# Changes to a minibinder against a staphylococcal CHAP domain-containing protein

The target was a CHAP domain-containing protein from Staphylococcus.

Target sequence: MKYNTYAKGQCTYYVFDRVKEDHHLISNQWGDAKYWANKAKKQGYTVNENPTKGSILHYPKGKHGHVAYVEQVNNDGSLIVSDMNFRKPYEITTRFVDVYQVDQFNYIHPKSNTDMT

Starting minibinder: SQEHTFQAFEMDLFPLKLDLEGEEVTAKQFLRRMKKLKKKFAHLGKKYQKMIKKNLKEGLKFMKKHVAEKAAQQ

The predicted pose of the binder on its target:
Amino acid sequence: MKYNTYAKGQCTYYVFDRVKEDHHLISNQWGDAKYWANKAKKQGYTVNENPTKGSILHYPKGKHGHVAYVEQVNNDGSLIVSDMNFRKPYEITTRFVDVYQVDQFNYIHPKSNTDMT
Amino acid sequence: SQEHTFQAFEMDLFPLKLDLEGEEVTAKQFLRRMKKLKKKFAHLGKKYQKMIKKNLKEGLKFMKKHVAEKAAQQ
């Protein structure tokens, strides 16, 4: 299992750990959140506009961008996500993403590691 | 639920703040969009109107800081 090298208190640190907890794999070397979608594509990860449980909500704009972990996809297509640094560093929040907001983001799909239980 | 609607307000405002920071929108466009957000969520109850007002005040401070920092880089 890869060590978490992302900056503590940041969205990247939180999402890396959350993906690892869910027994999936993402790189510890993608840098700032804004780069994650492109770095993931180059490494053969699926990146699309379709959220699934355990995928990474990605917003590339701003100085650093933002990532959140998709905890749940509701029957109407809305989401429950969790992230860190949505409001301030180190703060973990859980929030609703309404259907009209879902297609404003891309989603990075971690590689499954079901053999590592 | 009103909590989910308030969270949608937060989720509309946060990307807008990032767009301003990344200069995808101007300060004028940012202010216009905050005004639209206030109107869009005007139906929320009194508790949430207080929270919206606080968030919009913080958004204005964020914009003013960004404008000042950009000017200082000149």

All structures and outcomes were computed rather than measured, with each effect judged by comparing predicted interfaces.

## 1. M11S and E21Q

Changing M11 to serine and E21 to glutamine was predicted to weaken binding greatly relative to the starting design. Both positions lie in the binder's first helix. M11 had nestled among the target's F86, V97, Q101 and F105, while E21 lay against the target's K63 and hydrogen-bonded to its backbone.

The variant could not be placed reliably on the target. Serine is small and polar, and probably could not cover the largely hydrophobic patch beneath the methionine. Glutamine also removed a negative charge beside a lysine, so either change could have contributed.

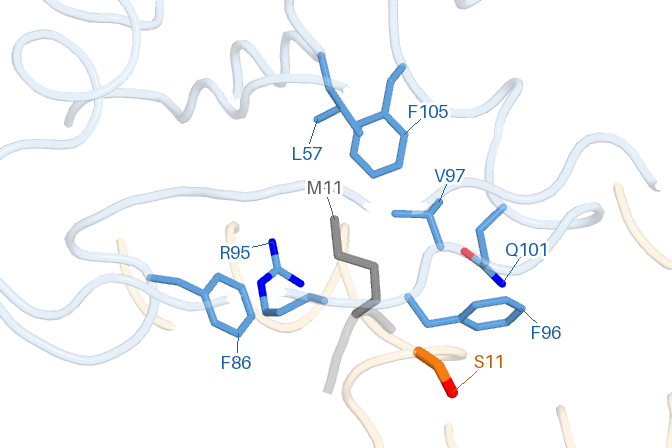
M11S near the target's F86, V97, Q101 and F105, with the old side chain in gray, the new one in orange and target residues in blue. Only one of the repeated predictions is pictured each time, with dashes for its possible hydrogen bonds; the text follows the consensus of the predictions, so the two can differ.

## 2. H4R and A8V

The design carrying H4R and A8V was strongly disfavored by the calculation. Near the start of the first helix, H4 had rested against the target's F96, and the backbone of A8 had hydrogen-bonded to the target's Q101.

No dependable binding arrangement emerged. Arginine traded a compact ring for a long, charged chain, while valine added bulk where the helix ran close to the target. This pair alone could not show which mattered more.

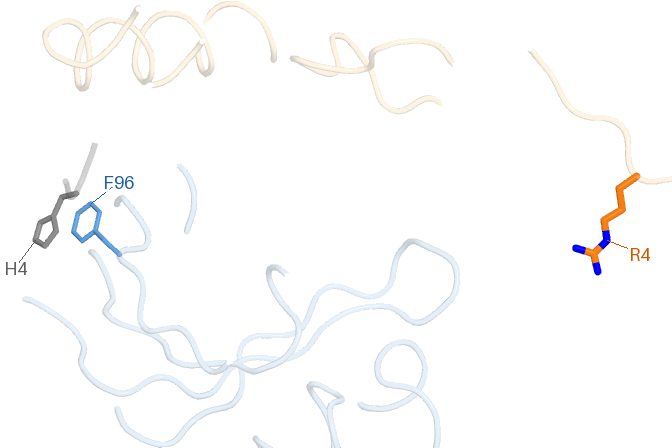
H4R beside the target's F96, overlaid on the earlier pose.

## 3. L18M and K40L

Together, L18M and K40L underperformed by a wide margin in silico. L18, in the first helix, had leaned on the target's Y59. K40 had reached from the second helix to form a hydrogen bond with the target's Y100.

The position of the variant on the target was uncertain. Leucine at position 40 has no side-chain group able to make that bond, and methionine at 18 is hydrophobic but more flexible than leucine. Either difference may have loosened the fit.

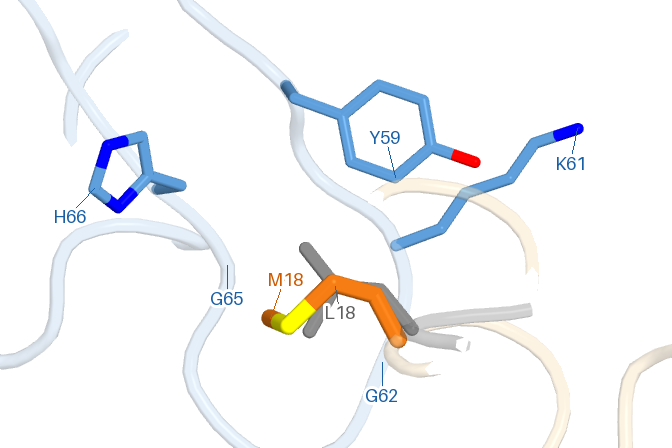
L18M among the target's Y59, K61, G62 and H66.

## 4. E21H and E24Y

With E21H and E24Y, the binder was predicted to bind much worse. E21 had contacted the target's K63, and E24, in the loop after the first helix, had lain alongside the target's K61.

The prediction did not settle on a trustworthy complex. Both changes replaced an acidic side chain with an aromatic ring beside a lysine-rich target loop. Lost charge complementarity was a plausible cause, though the added bulk could also have interfered.

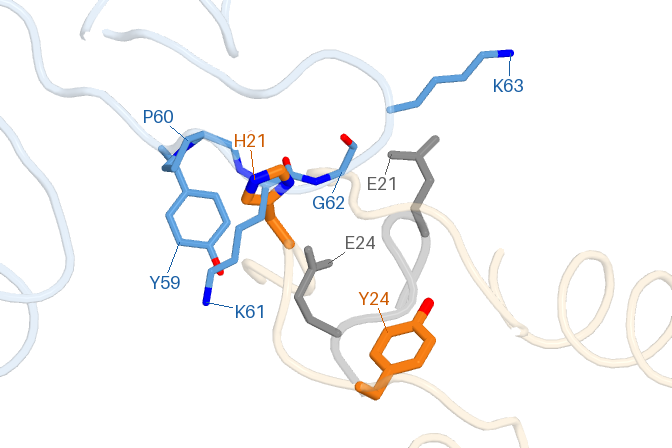
E21H and E24Y by the target's K61, G62 and K63, overlaid on the earlier pose.

## 5. A8V

A8V on its own was heavily disfavored by the calculation and gave no reliable placement. The hydrogen bond from A8 to the target's Q101 had used the backbone, which valine retains. The likelier problems were therefore crowding by the branched side chain or valine's poorer suitability for a helix. This change was enough to produce a large predicted loss without H4R, leaving the effect of that arginine unknown.

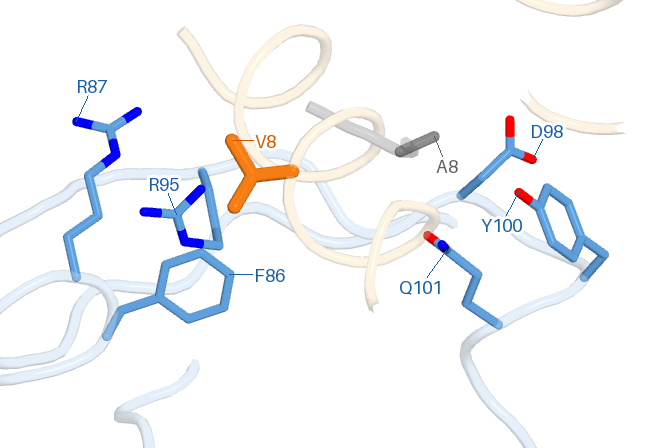
A8V with the target's D98, Y100 and Q101, overlaid on the earlier pose.

## 6. M11I

Replacing M11 with isoleucine was predicted to weaken binding sharply, and the modelled complex became unreliable. Isoleucine is hydrophobic and similar in size to methionine, but it branches close to the backbone and has less reach. The result suggested that the patch formed by the target's F86, V97 and F105 needed a particular shape as well as a nonpolar partner. A long, flexible side chain would offer something that both isoleucine and the earlier serine lacked.

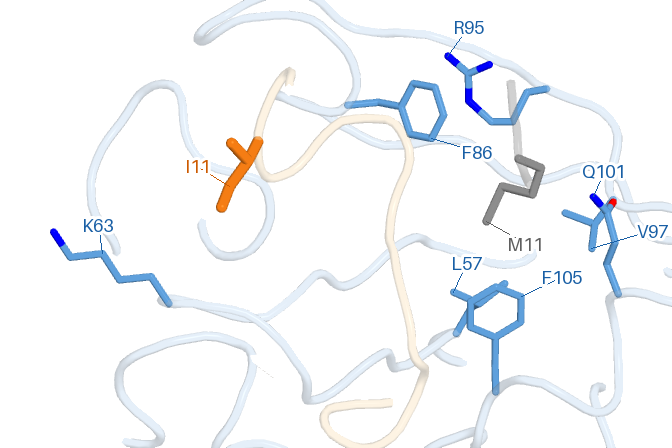
M11I among the target's F86, V97, Q101 and F105, overlaid on the earlier pose.

## 7. E21M and F41V

The combination of E21M and F41V fell far short of the starting design in silico. Methionine removed the carboxylate that had hydrogen-bonded to the backbone of the target's K63. F41, in the second helix, had only grazed the target's Y100, although shrinking it might have disturbed the binder's own packing.

The variant had no well-defined position on the target. Every replacement of E21 had now accompanied a large predicted loss, but always with another change, so the case for glutamate remained circumstantial.

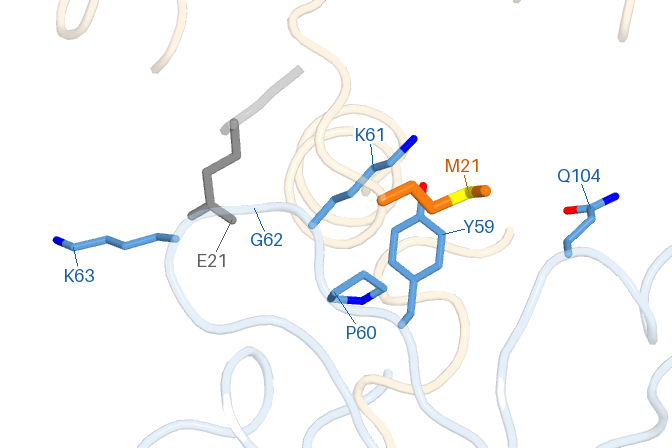
E21M near the target's K61, G62 and K63, overlaid on the earlier pose.

## 8. A8D

The A8D design was predicted to bind far worse. Where A8 had brought its backbone up to the target's Q101, the aspartate variant yielded no credible arrangement. A carboxylate could be costly to bury here, particularly with the target's D98 nearby. Since valine and aspartate are chemically so different, the simplest shared explanation was that this position suited a small residue that readily forms a helix.

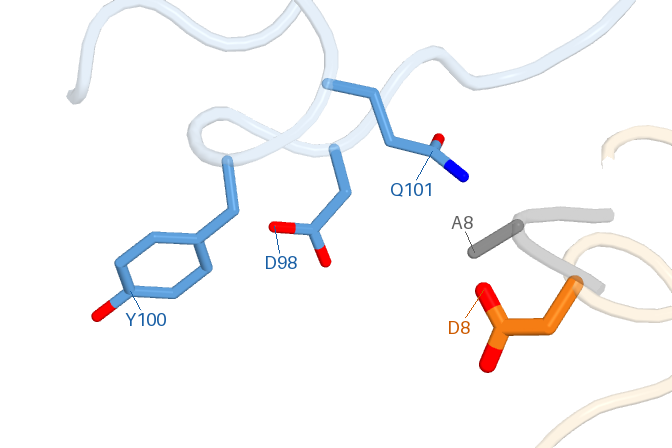
A8D next to the target's D98, Y100 and Q101.

## 9. D12V

Changing D12 to valine was strongly disfavored by the calculation. From the first helix, D12 had lain against the target's Y100 and hydrogen-bonded to both Y100 and Q101. The variant could not be positioned with confidence. Valine has no polar side-chain atoms and branches near the backbone, so it may have been a poor match for this polar stretch of target helix in both chemistry and shape.

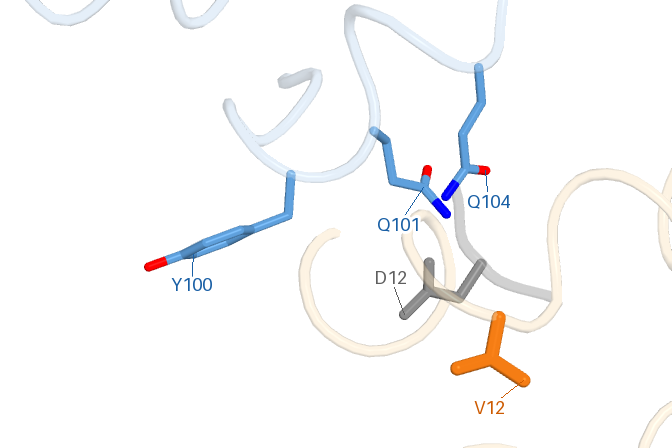
D12V facing the target's Y100, Q101 and Q104.

## 10. E10D and D19E

The paired changes E10D and D19E were predicted to weaken binding substantially. E10 had contacted the target's F86 and formed salt bridges with its R87 and R95. Farther along the first helix, D19 had hydrogen-bonded to the target's Y59.

Both charges were preserved, yet no reliable complex was obtained. A shorter acid at 10 might have fallen short of the arginines, or a longer one at 19 might have been misaligned with the tyrosine. Keeping the charge was evidently not enough at one or both sites.

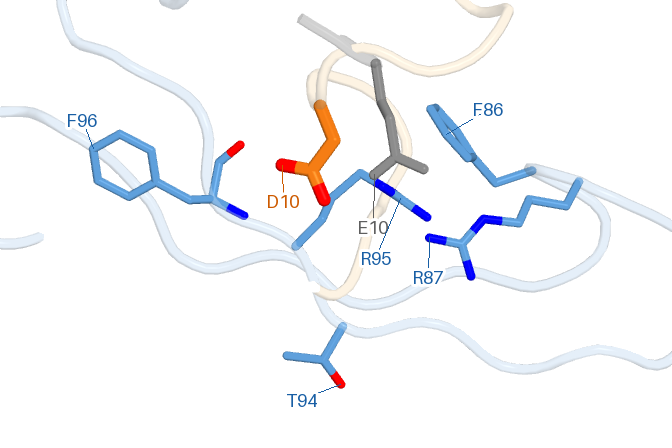
E10D by the target's F86, R87 and R95, overlaid on the earlier pose.

## 11. L18F and F41L

The design with L18F and F41L underperformed badly in silico, and its placement was doubtful. Phenylalanine put a broad, rigid ring where L18 had met the target's Y59, possibly crowding the neighboring loop. Leucine removed the ring from position 41, which had made only marginal contact with the target's Y100. As with L18M, an accompanying change prevented a firm conclusion about position 18.

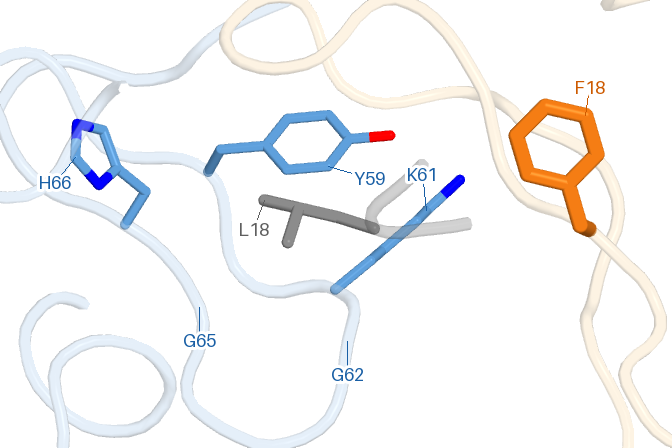
L18F near the target's Y59, G62 and H66, overlaid on the earlier pose.

## 12. D19T

With threonine in place of D19, the binder was predicted to bind much worse. The hydrogen bond to the target's Y59 could not be assessed because the whole arrangement became uncertain. Threonine can form hydrogen bonds, but its hydroxyl sits closer to the backbone than the oxygens of aspartate. It may have lacked the reach, or its branching may have suited the helix poorly.

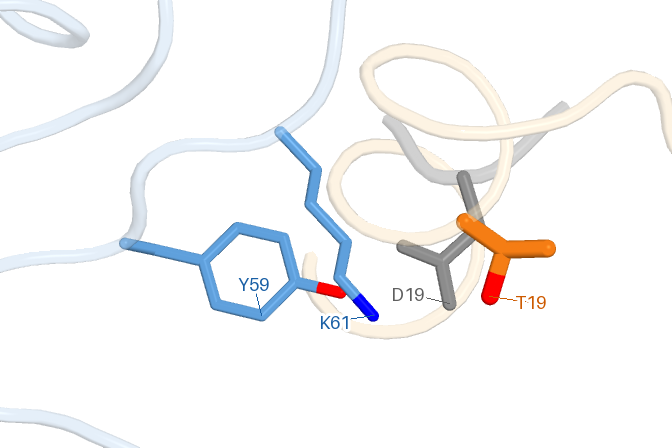
D19T beside the target's Y59 and K61, overlaid on the earlier pose.

## 13. F14I

F14I was disfavored by the calculation by a large margin. The ring of F14, in the first helix, had rested against the target's H66 and F86. With isoleucine there was no convincing bound structure. A smaller, branched side chain probably could not reproduce the broad nonpolar face that phenylalanine presented to these rings.

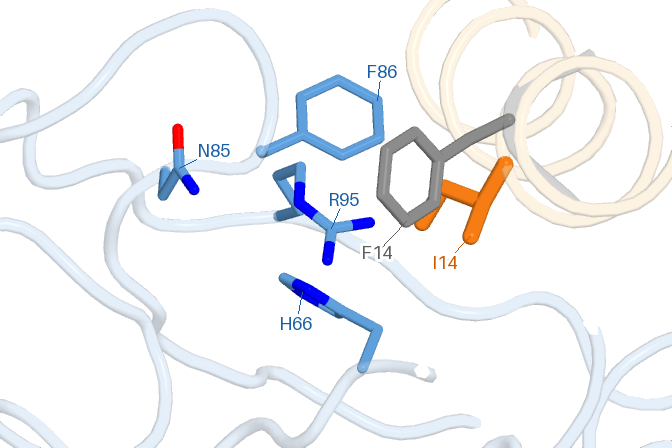
F14I with the target's H66, N85, F86 and R95.

## 14. F14H

Histidine at position 14 was predicted to weaken binding greatly. H14 kept the contacts with the target's H66 and F86 and added a hydrogen bond to the backbone of F86, so the contacts did not explain the loss. Possibly the smaller, more polar ring covered the site less well and cost more to remove from water. Together with F14I, this pointed to a preference for a large hydrophobic ring.

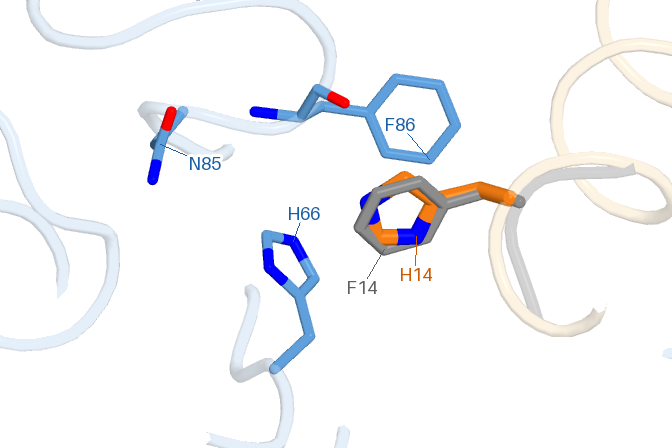
F14H against the target's H66, N85 and F86.

## 15. D12Q

The D12Q design performed about the same as the starting design in silico, and the change was not kept. Q12 merely brushed the target's Q101, giving up the hydrogen bonds that D12 had made to Y100 and Q101. The binder's A8 lost its bond to Q101, M11 lost its side-chain contact there, and K40 lost its bond to Y100.

In exchange, the backbone of M11 bonded to the target's Q101, and the backbone of L18 to that of the target's G62. These gains may have offset the losses. Neither the charge nor the hydrogen bonds of D12 appeared indispensable.

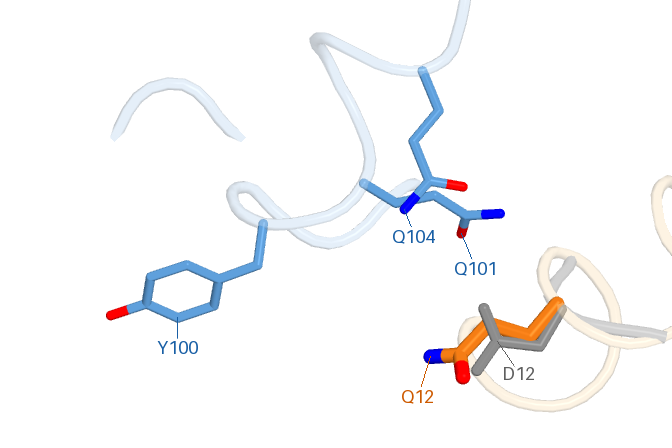
D12Q near the target's Y100, Q101 and Q104.

## 16. D12N

D12N was predicted to bind far worse, with no reliable placement near the target's Y100 and Q101 or elsewhere. Asparagine closely resembles aspartate in shape but is neutral. Lost charge alone could not account for the result, because neutral glutamine had been tolerated. The longer glutamine may have allowed an adjustment unavailable to asparagine or valine, but the contacts left this unresolved.

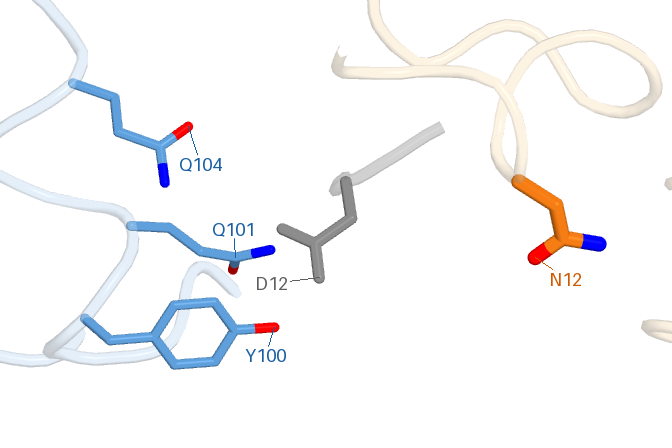
D12N by the target's Y100, Q101 and Q104, overlaid on the earlier pose.

## 17. G22A

Changing G22 to alanine was strongly favored by the calculation, and this became the best design so far. At the end of the first helix, G22 had only skimmed the target's G62. A22 made similarly light contact with K61 and G62.

The larger differences lay elsewhere. The binder's L18 settled against the target's G62 and formed a backbone-to-backbone hydrogen bond with it, while M11 lost contact with Q101. Alanine favors a helix much more than glycine does, so it may have steadied this end of the binder against the target loop. The new bond was unlikely to be the whole explanation, since it had also appeared with D12Q without a net gain.

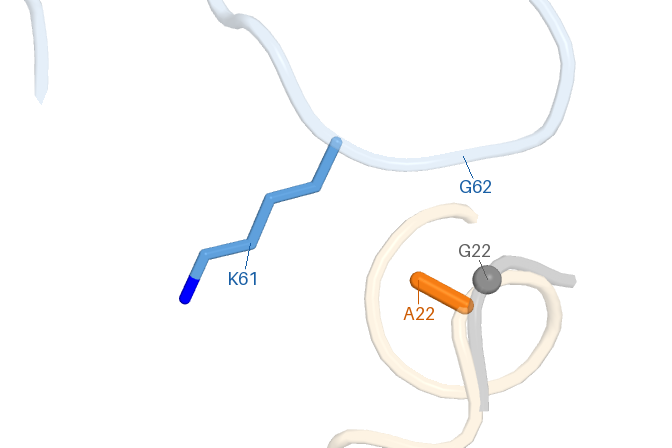
G22A beside the target's K61 and G62.

## 18. P15L and D19N

Added to the G22A design, P15L and D19N were predicted to strengthen binding, and both were kept. L15 retained the proline's contacts with the target's Y59 and F105 and also reached Q104. N19 preserved the hydrogen bond to Y59, showing that this bond did not require a charge.

Relative to the G22A design, the binder's A8 gained contact with the target's Y100, and E10 gained both close contact and a salt bridge with R95. The binder's Q7 drew away from the target's F96, and M11 from R95 and V97. Leucine plausibly supplied more hydrophobic surface and restored the backbone NH that proline lacks within a helix. Neither change was tested alone, however, so the gain belonged to the pair.

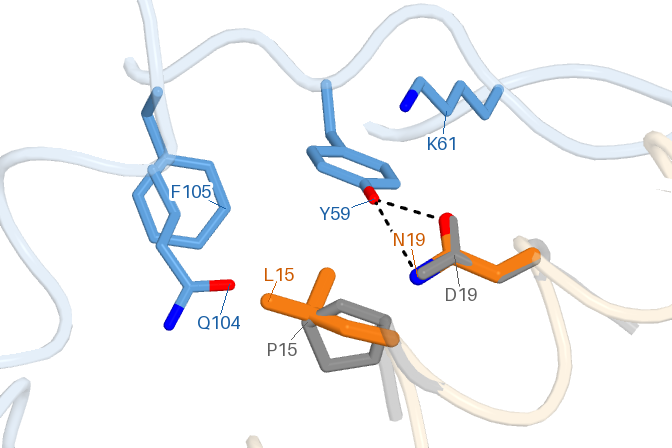
P15L and D19N with the target's Y59, K61, Q104 and F105.

## The resulting design

The best design overall carried P15L, D19N and G22A. It was predicted to bind far better than the starting design, with a confidently modelled interface.

Final sequence: SQEHTFQAFEMDLFLLKLNLEAEEVTAKQFLRRMKKLKKKFAHLGKKYQKMIKKNLKEGLKFMKKHVAEKAAQQ

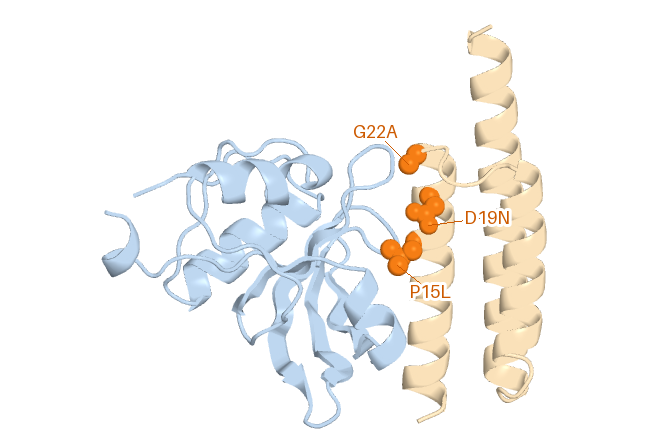
The whole final complex, with the target in pale blue, the binder in pale orange and the side chains that differ from the start as orange spheres.

## What the predictions favor against this target

The predictions favored a helix presenting a hydrophobic face to the target's Y59, H66, F86 and F105. Binder position 11 suited a long, flexible methionine, and 14 a large, nonpolar phenylalanine. The best design had leucines at 15 and 18, although neither was tested in isolation. Alanine was preferred at 8, close to the target's Y100 and Q101, and at 22, where replacing glycine gave the largest predicted gain.

Polar groups bordered this face. The binder's E10 paired with the target's R87 and R95, while E21 and E24 met the loop from K61 to K63. The binder's H4 and Q7 engaged the target's F96, and K40 bonded to Y100. These roles rested on modelled contacts and, at most, paired changes. Position 12 accepted aspartate or glutamine, and position 19 could bond to the target's Y59 through aspartate or asparagine.

The calculations argued against valine or aspartate at 8, isoleucine at 11, valine or asparagine at 12, isoleucine or histidine at 14, and threonine at 19. Even conservative swaps often brought large predicted losses. The favored approach was to preserve the shapes of the central side chains and replace glycine, and possibly proline, in the binding helix with residues that support it.